# Mutating a nanobody against a TonB C-terminal domain-containing protein

The target was a TonB C-terminal domain-containing protein from a Chitinophagaceae bacterium.

Target sequence: MKRQKLKRPPVQHRTRKVGELVEAVHQWPEFPGGGDVFMKYLDKVGKDVGEFLPKGVTKAYVQVEFIVDKDGVPVNFKILKGVKEGEELEDELIIRMEDMGTWKPALLHGKPVAKKMIQTITVEKP

Starting nanobody: QVQLVESGGGLVQPGRSLRLSCAASGYAVSILSSAWYRQAPGKQRELVASITVLGRTRYADSVKGRFTISRDNGKNTVYLQMNSLKPEDTAVYYCNVRNKKYWGQGTQVTVSS

Co-folded model of the target and the binder:
Amino acid sequence: MKRQKLKRPPVQHRTRKVGELVEAVHQWPEFPGGGDVFMKYLDKVGKDVGEFLPKGVTKAYVQVEFIVDKDGVPVNFKILKGVKEGEELEDELIIRMEDMGTWKPALLHGKPVAKKMIQTITVEKP
Amino acid sequence: QVQLVESGGGLVQPGRSLRLSCAASGYAVSILSSAWYRQAPGKQRELVASITVLGRTRYADSVKGRFTISRDNGKNTVYLQMNSLKPEDTAVYYCNVRNKKYWGQGTQVTVSS
């Protein structure tokens, strides 16, 4: 119904599944235990990888992209904004975030779909 | 269905080489970090080598310079090339993707005179 104007929020584009981004979902992916638990998890990861910051850097912000697939598995990690000379840090961060466990996947029309997530991780030396 | 099928293990003499393969199905090996672990009798499972989705590799100190992890996205397979094998490398070798959800069943490597 792309050509009819209804009072519902529009879905602007055809929905893409598995391996493709969808522009809109009815329900976003949910970390096991919810958003508050996710924020605590990210804080812990950021501290755990702090030892891998490059010499002279005590704090950094790393922007990570990943996909929660239709089975809830976090995959396809990419670094959107990293740290100069921070390749080891970036790899250690990805390895730990792949251990997040299984999310509740995004839903579109009641069916699980893959959804891109972008997250900024604060990394600090202990 | 995610499956990992390991192959390439066997009995070899010290100094010889083996190549282990981990054929994946149900996902692309390019989208998750992969690793090889090993477990000798009576010991805990230990990390041998890993390759991240960014392509960076890491190795246990005991195998550096002798083992190489690699990935062939076209064949959807992860490899462990094991050169200059020693009796201490005797173990069951397991393929793993990094979310710890998927393991292979293991392949035995025995290095003995």
């Amino acid at each position: 119904m792309k050509r009819q104007k209804l009072k519902r929020p529009p879905v602007q584009h055809r929905t893409r599944k598995v391996g493709e981004l969808v522009e809109a979902v009815h329900q976003w992916p949910e970390f096991p235990g919810g958003g508050d638990v996710f924020m605590k998890y990210l804080d812990k990861v950021g501290k755990d990888v702090g030892e891998f910051l490059p010499k002279g850097v005590t704090k950094a912000y790393v922007q990570v992209e990943f996909i929660v697939d239709k089975d809830g598995v976090p995959v396809n990690f990419k670094i959107l904004k990293g740290v100069k000379e921070g390749e080891e840090l970036e790899d250690e961060l990805i390895i730990r975030m792949e251990d997040m466990g299984t999310w509740k996947p995004a839903l579109l029309h009641g069916k699980p779909v893959a959804k891109k997530m972008i997250q900024t991780i604060t990394v600090e030396k202990p | 269905q995610v499956q990992l099928v390991e192959s390439g293990g066997g009995l070899v003499q010290p100094g010889r080489s083996l190549r282990l393969s981990c054929a994946a199905s149900g996902y692309a090996v390019s989208i998750l970090s992969s690793a090889w672990y090993r477990q000798a009798p009576g010991k805990q499972r230990e990390l041998v080598a890993s390759i991240t989705v960014l392509g960076r590799t890491r190795y246990a100190d005991s195998v550096k310079g002798r083992f190489t992890i690699s990935r062939d996205n076209g064949k959807n397979t992860v490899y462990l090339q094991m050169n200059s094998l020693k009796p201490e490398d005797t173990a069951v070798y397991y393929c793993n993707v990094r979310n710890k959800k998927y393991w292979g069943q293991g392949t035995q490597v025995t290095v003995s005179s």

All structures here were computed, so every effect on binding is a prediction and not a measurement.

1. The first design carried R98N in the nanobody's CDR3, and predicted affinity decreased sharply. R98 had rested against target E98, whereas the asparagine variant could not be placed on the target with confidence. Asparagine is short and neutral, and probably lacked the reach or charge suited to this acidic neighbour. The starting nanobody remained the working design.

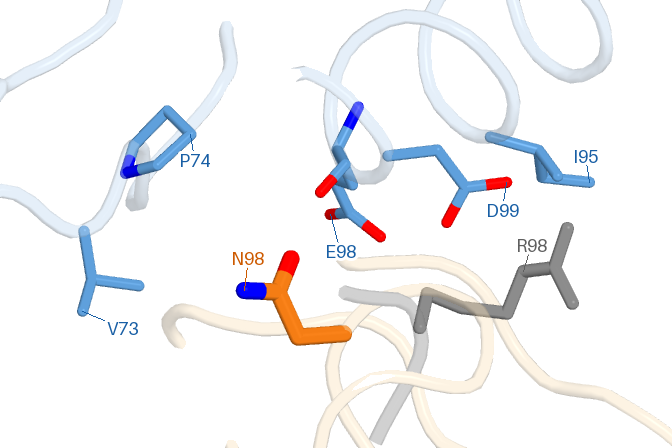
R98N overlaid on the earlier pose, with the old side chain gray, the new one orange and target V73, P74, I95, E98 and D99 blue. Here and below, any dashes link polar atoms that lie close in one sampled model; some don't hold up in repeat predictions, and the text doesn't count them.

2. With R56Y in CDR2, computed binding went far down. R56 had lain against target E87 and D91, forming a salt bridge with D91, and no reliable complex emerged without it. Tyrosine is also large, but it offers no positive charge to these acidic helix residues, a likely reason for the loss. R56 was retained.

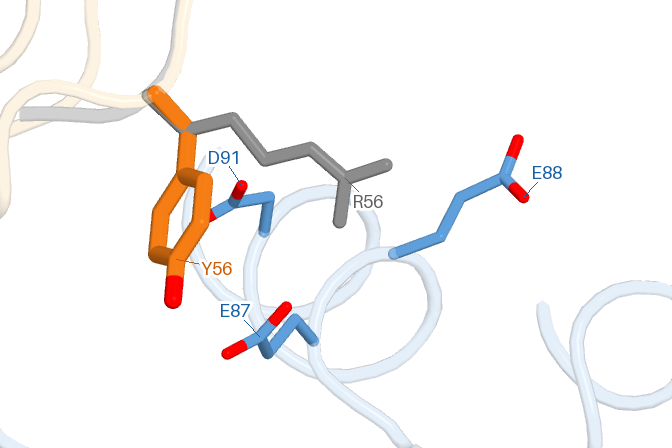
R56Y laid onto the earlier pose beside target E87, E88 and D91.

3. The R98M design was predicted to bind much worse. Its position on the target was uncertain, leaving no clear replacement for the arginine's contact with target E98. Methionine is long and flexible but uncharged. Taken with R98N, this suggested that length alone was insufficient and that arginine's charged, hydrogen-bonding tip mattered. The mutation was dropped.

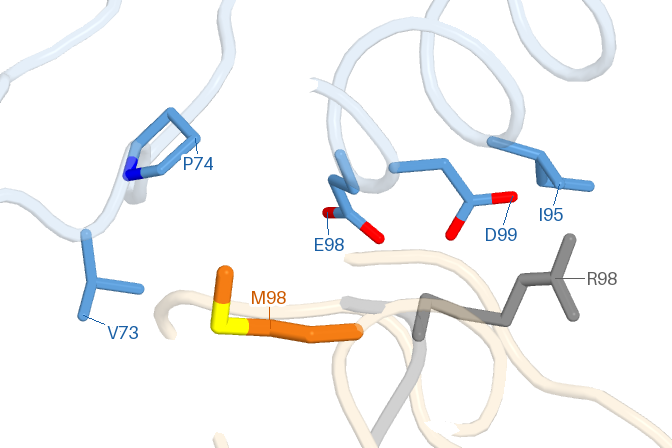
R98M on the earlier pose, with target V73, P74, I95, E98 and D99.

4. K100F, also in CDR3, left predicted affinity about the same. The nanobody shifted on the target, but neither the lysine nor the phenylalanine made a lasting contact. An aromatic ring usually helps when it has a surface to bury against, and this one apparently found none. The working design kept K100.

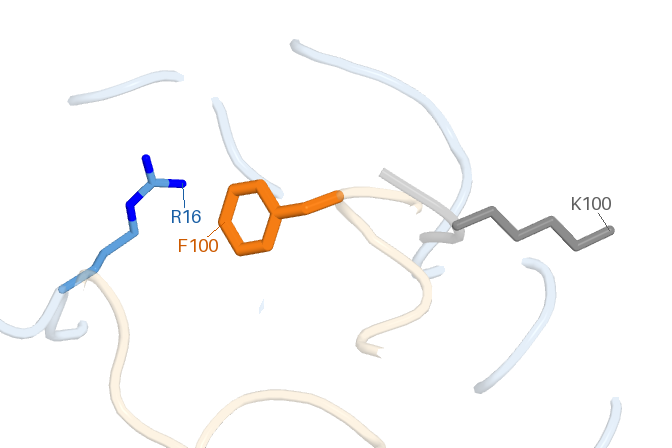
K100F near target R16, with the old nanobody laid onto the new pose.

5. The next design combined I31L, T52V, N99Q and K101L, and the modelled interface deteriorated severely. In CDR1, I31 had touched target V75 and N76, sharing a backbone hydrogen bond with N76. In CDR2, T52 had hydrogen-bonded to target D91 and sat against target I95, while N99 and K101 in CDR3 had made little or no contact. The variant had no dependable placement. Valine lacks threonine's hydroxyl, a plausible cost, but no single mutation could be blamed and none was kept.

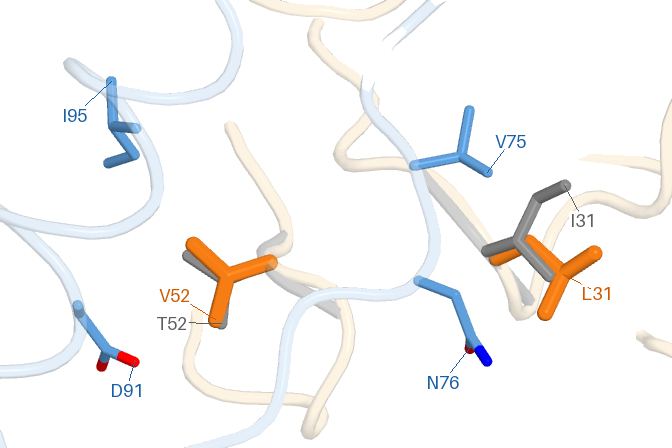
I31L and T52V superimposed on the earlier pose, with target V75, N76, D91 and I95.

6. T52H alone was expected to reduce affinity greatly. Threonine had fitted against target D91 and I95 while hydrogen-bonding to the aspartate, but histidine gave no convincing complex. Histidine can form hydrogen bonds too, so the size or geometry of its ring was a likelier problem than its polarity. T52 stayed.

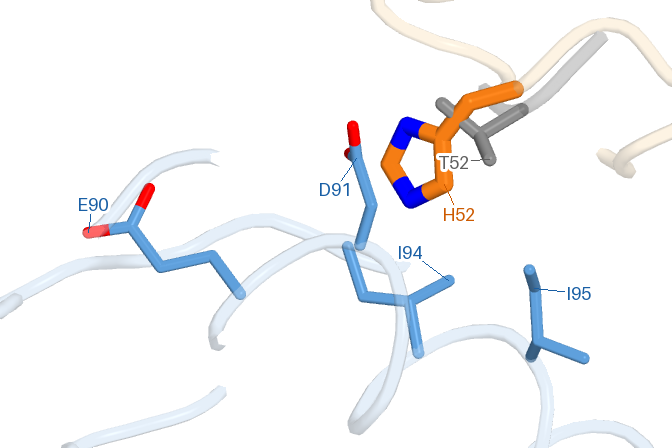
T52H on the earlier pose among target E90, D91, I94 and I95.

7. Computed binding went down steeply with V53F in CDR2. Valine had nestled against the hydrophobic target residues F77 and I94, and the variant could not be positioned reliably. Phenylalanine matches that patch chemically, but its ring may have needed more room than was available. The working design was unchanged.

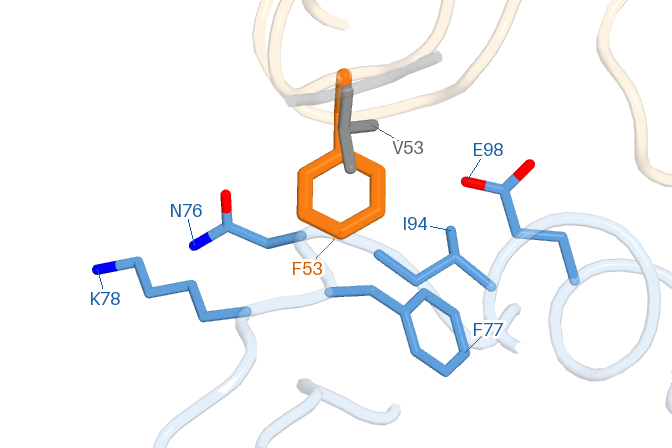
V53F overlaid on the earlier pose, with target N76, F77, K78, I94 and E98.

8. With N99G in CDR3, predicted affinity increased. Both asparagine and glycine only grazed target D99, so the contacts did not explain the gain. Glycine permits backbone angles that are difficult for other residues and may have let the loop settle more comfortably. N99G entered the working design.

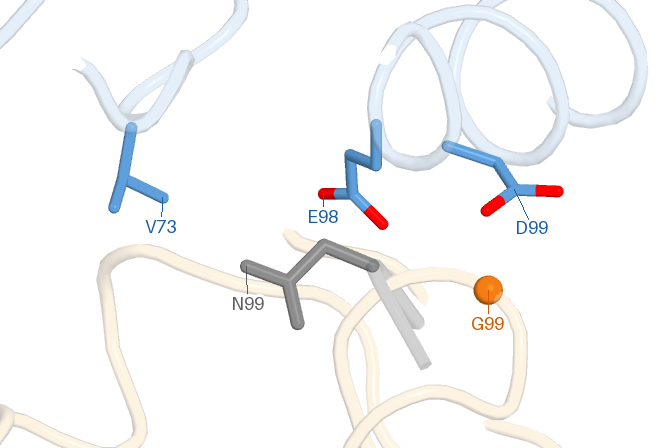
N99G with target V73, E98 and D99.

9. A design bearing G26F, Y27L, A28S and S33P, all in CDR1, was predicted to bind far worse. Nanobody residues 26 to 28 had merely brushed target R16, but S33 had hydrogen-bonded to target E98 through both backbone and side chain. No trustworthy complex remained. Proline has neither a backbone NH nor a hydroxyl, making S33P a natural suspect, although it was not tested alone. All four mutations were discarded.

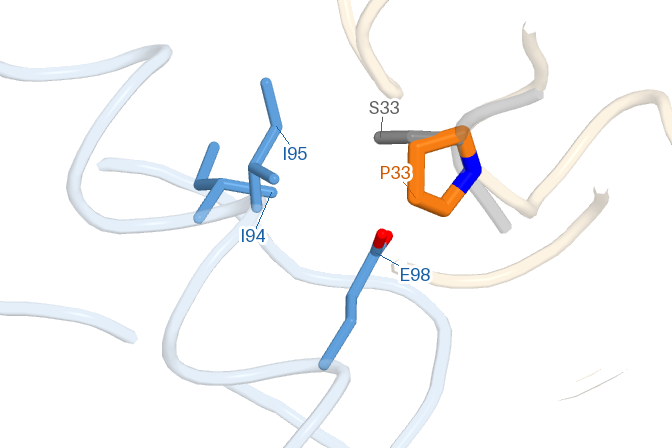
S33P laid onto the earlier pose beside target I94, I95 and E98.

10. L32F in CDR1 made the modelled interface deteriorate greatly. Leucine had leaned on target V75 and E98, while the phenylalanine variant had no well-defined placement. The broader, stiffer side chain may have been hard to accommodate with the surrounding loops as they then stood. The working design kept L32.

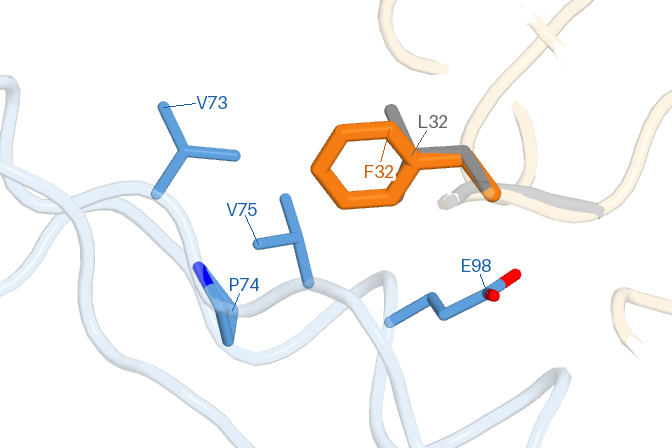
L32F on the earlier pose, with target V73, P74, V75 and E98.

11. R98N was tried in the presence of G99, and computed binding went far down. In this working design, R98 touched target V73 and hydrogen-bonded to target T102, while asparagine again left the complex uncertain. The arginine's modelled partners had changed, yet a short amide still seemed unable to stand in for it. R98 was kept.

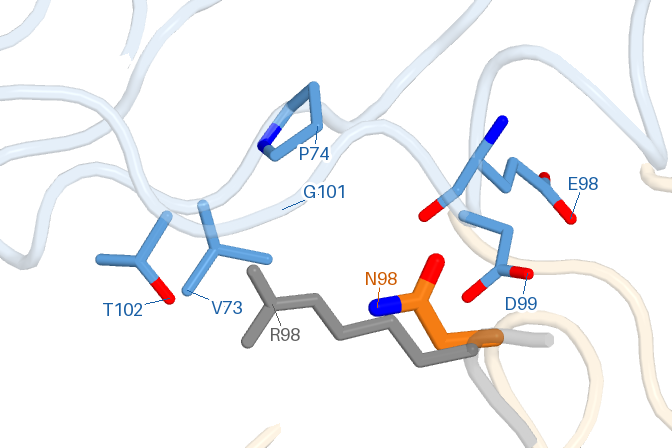
R98N overlaid on the earlier pose, with target V73, P74, E98, D99, G101 and T102.

12. Predicted affinity decreased with V53T. Threonine made a hydrogen bond to the backbone of target F77 but gave up valine's packing against target F77 and I94. Nanobody R58 also lost its salt bridge with target E92. Valine and threonine are similar in shape, so the result suggested that a polar group was a poor trade on this hydrophobic patch, even with a new hydrogen bond. V53 remained.

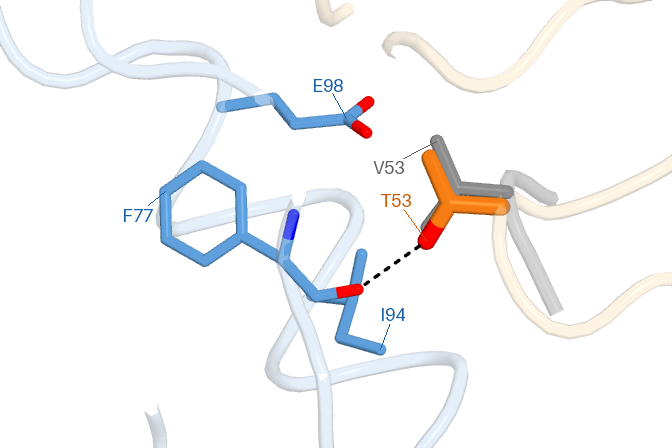
V53T beside target F77, I94 and E98.

13. The S33R mutation was expected to reduce affinity substantially. Serine's hydrogen bonds to target E98 gave way to a complex too uncertain to interpret. An arginine beside a glutamate might seem attractive, but serine was already within hydrogen-bonding distance, and a much longer side chain probably did not fit. The working design retained S33.

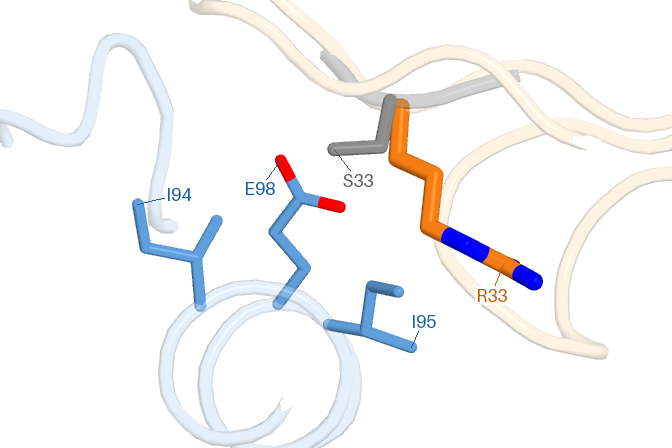
S33R superimposed on the earlier pose, with target I94, I95 and E98.

14. With K101R in CDR3, computed binding went up. Lysine had made no persistent contact, whereas arginine lay against target D99, formed a salt bridge with it and hydrogen-bonded to its backbone. Both residues are positive, so the gain probably came from arginine's slightly longer reach and its flat guanidinium group, which donates hydrogen bonds in several directions. K101R joined N99G in the working design.

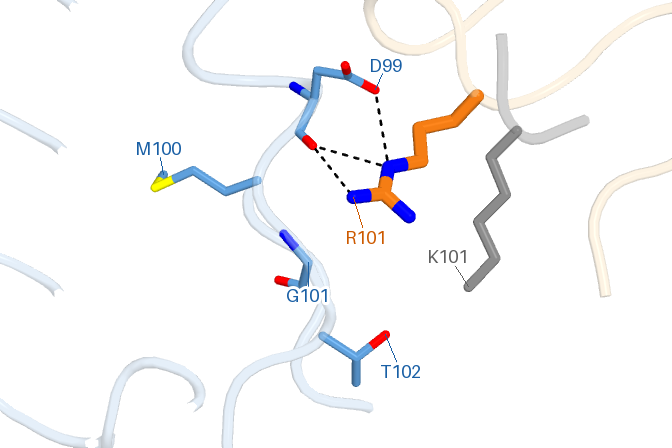
K101R with target D99, M100, G101 and T102.

15. Y27V, L32F, L54T and K100R were introduced together, and the modelled interface improved. F32 touched target V75 and E98 as leucine had, and nanobody position 27 had no stable contact before or after. T54 lost leucine's contact with target I94, and R100 sat near the like-charged target R96. These local changes did not explain the gain, but the nanobody also moved. Its R56 gained a salt bridge with target E87, and its G99 backbone gained a hydrogen bond to target E98. In exchange, I31 lost its packing on target V75 and its backbone bond with target N76, and T52 lost its hydrogen bond to target D91. The altered sequence and seating may explain why F32 was tolerated here, unlike in design 10. No mutation could be credited individually, and all four were carried forward.

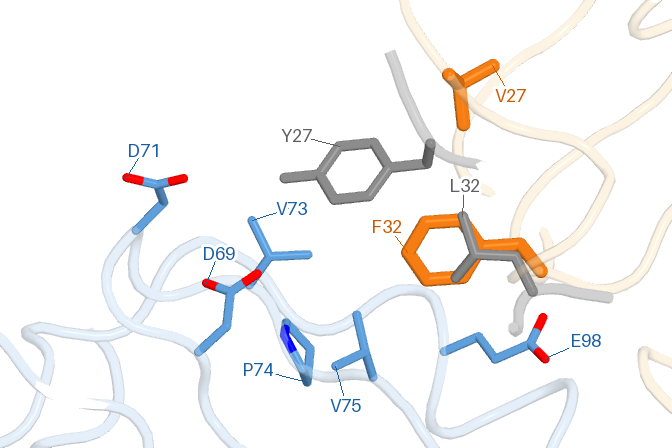
L32F and Y27V with target D69, D71, V73, P74, V75 and E98.

16. I31V left computed binding essentially level. Isoleucine now rested on target R16, and the smaller valine touched target V75 instead. One packing contact appeared to replace another of similar worth, suggesting some latitude between these branched side chains. The working design kept I31.

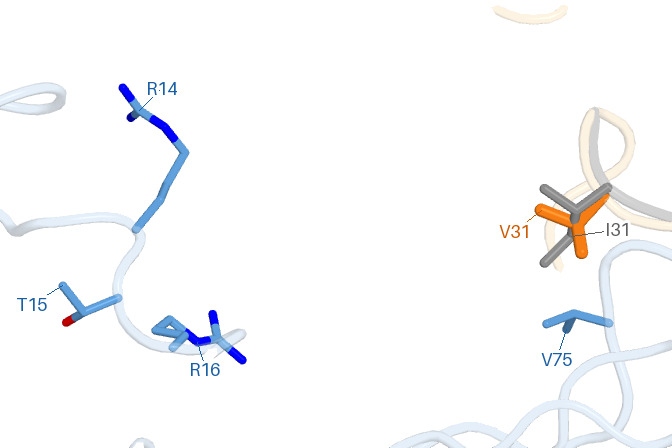
I31V among target R14, T15, R16 and V75.

17. The design with T57I in CDR2 was predicted to bind worse. Neither residue contacted the target consistently, but the flanking arginines changed their pairings: R56 lost its salt bridge with target E87, and R58 gained one with target E88. The mutation may have acted indirectly, by altering how the loop presented its charges. It was not adopted.

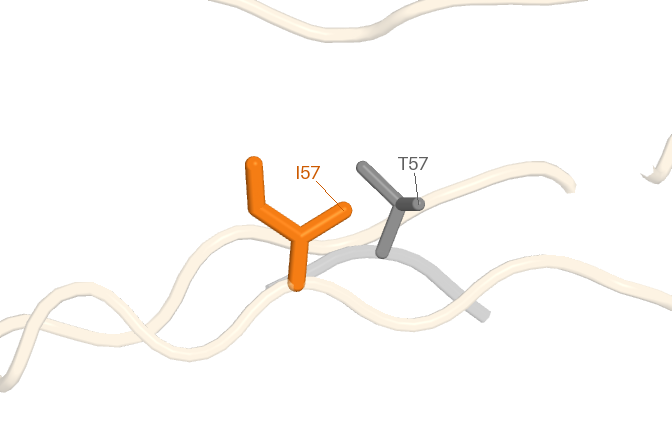
T57I, with no target residue close enough to be drawn.

18. When I31V, F32L, G55D and R101K were combined, predicted affinity decreased sharply. The nanobody shifted, and V31 touched target V18, V75 and N76, with a backbone hydrogen bond to N76. L32 and K101 kept their predecessors' contacts, and D55, like glycine, made no steady one. R56 switched its salt bridge from target E87 to E90, and R100 moved away from target R96. These contacts did not readily account for so large a loss. Adding negative charge to a loop facing an acidic helix was one possible cause, but G55D was never isolated. The whole set was dropped.

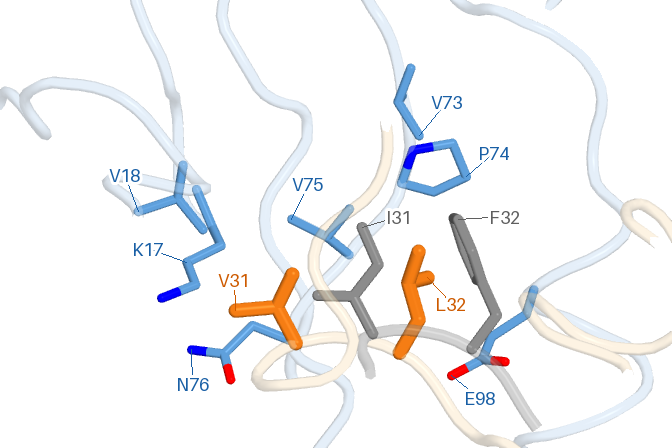
I31V and F32L with target K17, V18, V73, P74, V75, N76 and E98.

19. A design with S33R, G55N, R56T and R98K sent computed binding far down. S33 had hydrogen-bonded to target E98, R56 had formed salt bridges with target E87 and D91, and R98 had hydrogen-bonded to the backbone of target E98 and M100. Only G55 had lacked a regular partner. The variant could not be placed with confidence, plausibly because contacts in every CDR were disturbed at once, though the individual effects could not be separated. The working design stood.

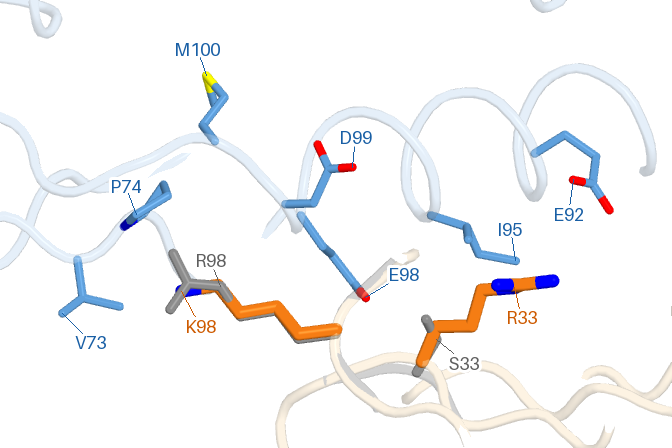
R98K and S33R on the earlier pose, with target V73, P74, E92, I95, E98, D99 and M100.

The best design overall was design 15, which carried Y27V, L32F, L54T, N99G, K100R and K101R. It was predicted to bind far better than the starting nanobody, and its interface was modelled with confidence.

Final nanobody: QVQLVESGGGLVQPGRSLRLSCAASGVAVSIFSSAWYRQAPGKQRELVASITVTGRTRYADSVKGRFTISRDNGKNTVYLQMNSLKPEDTAVYYCNVRGRRYWGQGTQVTVSS

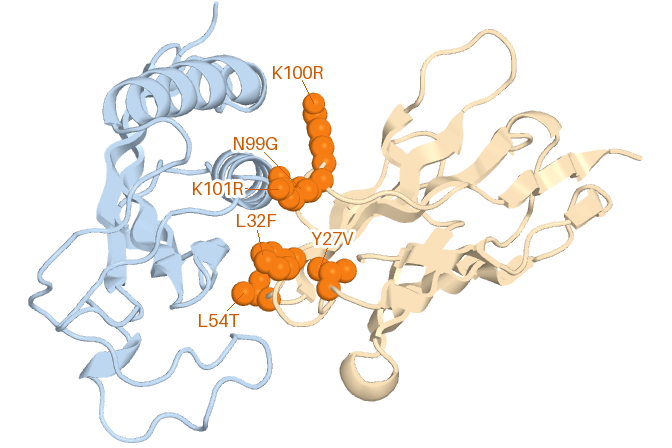
The whole final complex, with the target pale blue, the nanobody pale orange and the side chains that differ from the start as orange spheres.

The predictions favored a binder that met the target's acidic helix residues, E87, E88, D91, E98 and D99, with well-placed arginines and hydrogen-bond donors. In CDR2, R56 paired with target E87 and D91, supported by R58 against target E88 and D91. In CDR3, R98 bonded to the target backbone at E98 and M100, and R101 engaged target D99, where arginine was preferred to lysine. Glycine was preferred to asparagine at nanobody position 99, and its backbone ultimately bonded to target E98.

Elsewhere on the nanobody, the predictions favored a close fit: a small hydrogen-bonding serine at 33 facing target E98, a compact threonine at 52 against target D91, and a small hydrophobic valine at 53, at least while it faced target F77 and I94. Position 31 accepted isoleucine or valine. Position 32 held a hydrophobic side chain against target V75, with phenylalanine tolerated only alongside other mutations.

The changes to avoid, on these predictions, were neutral replacements for nanobody R56 or R98, bulky side chains at 33, 52 or 53, threonine at 53 and isoleucine at 57. Proline at 33 and aspartate at 55 also deserved caution, although each was seen only in combination.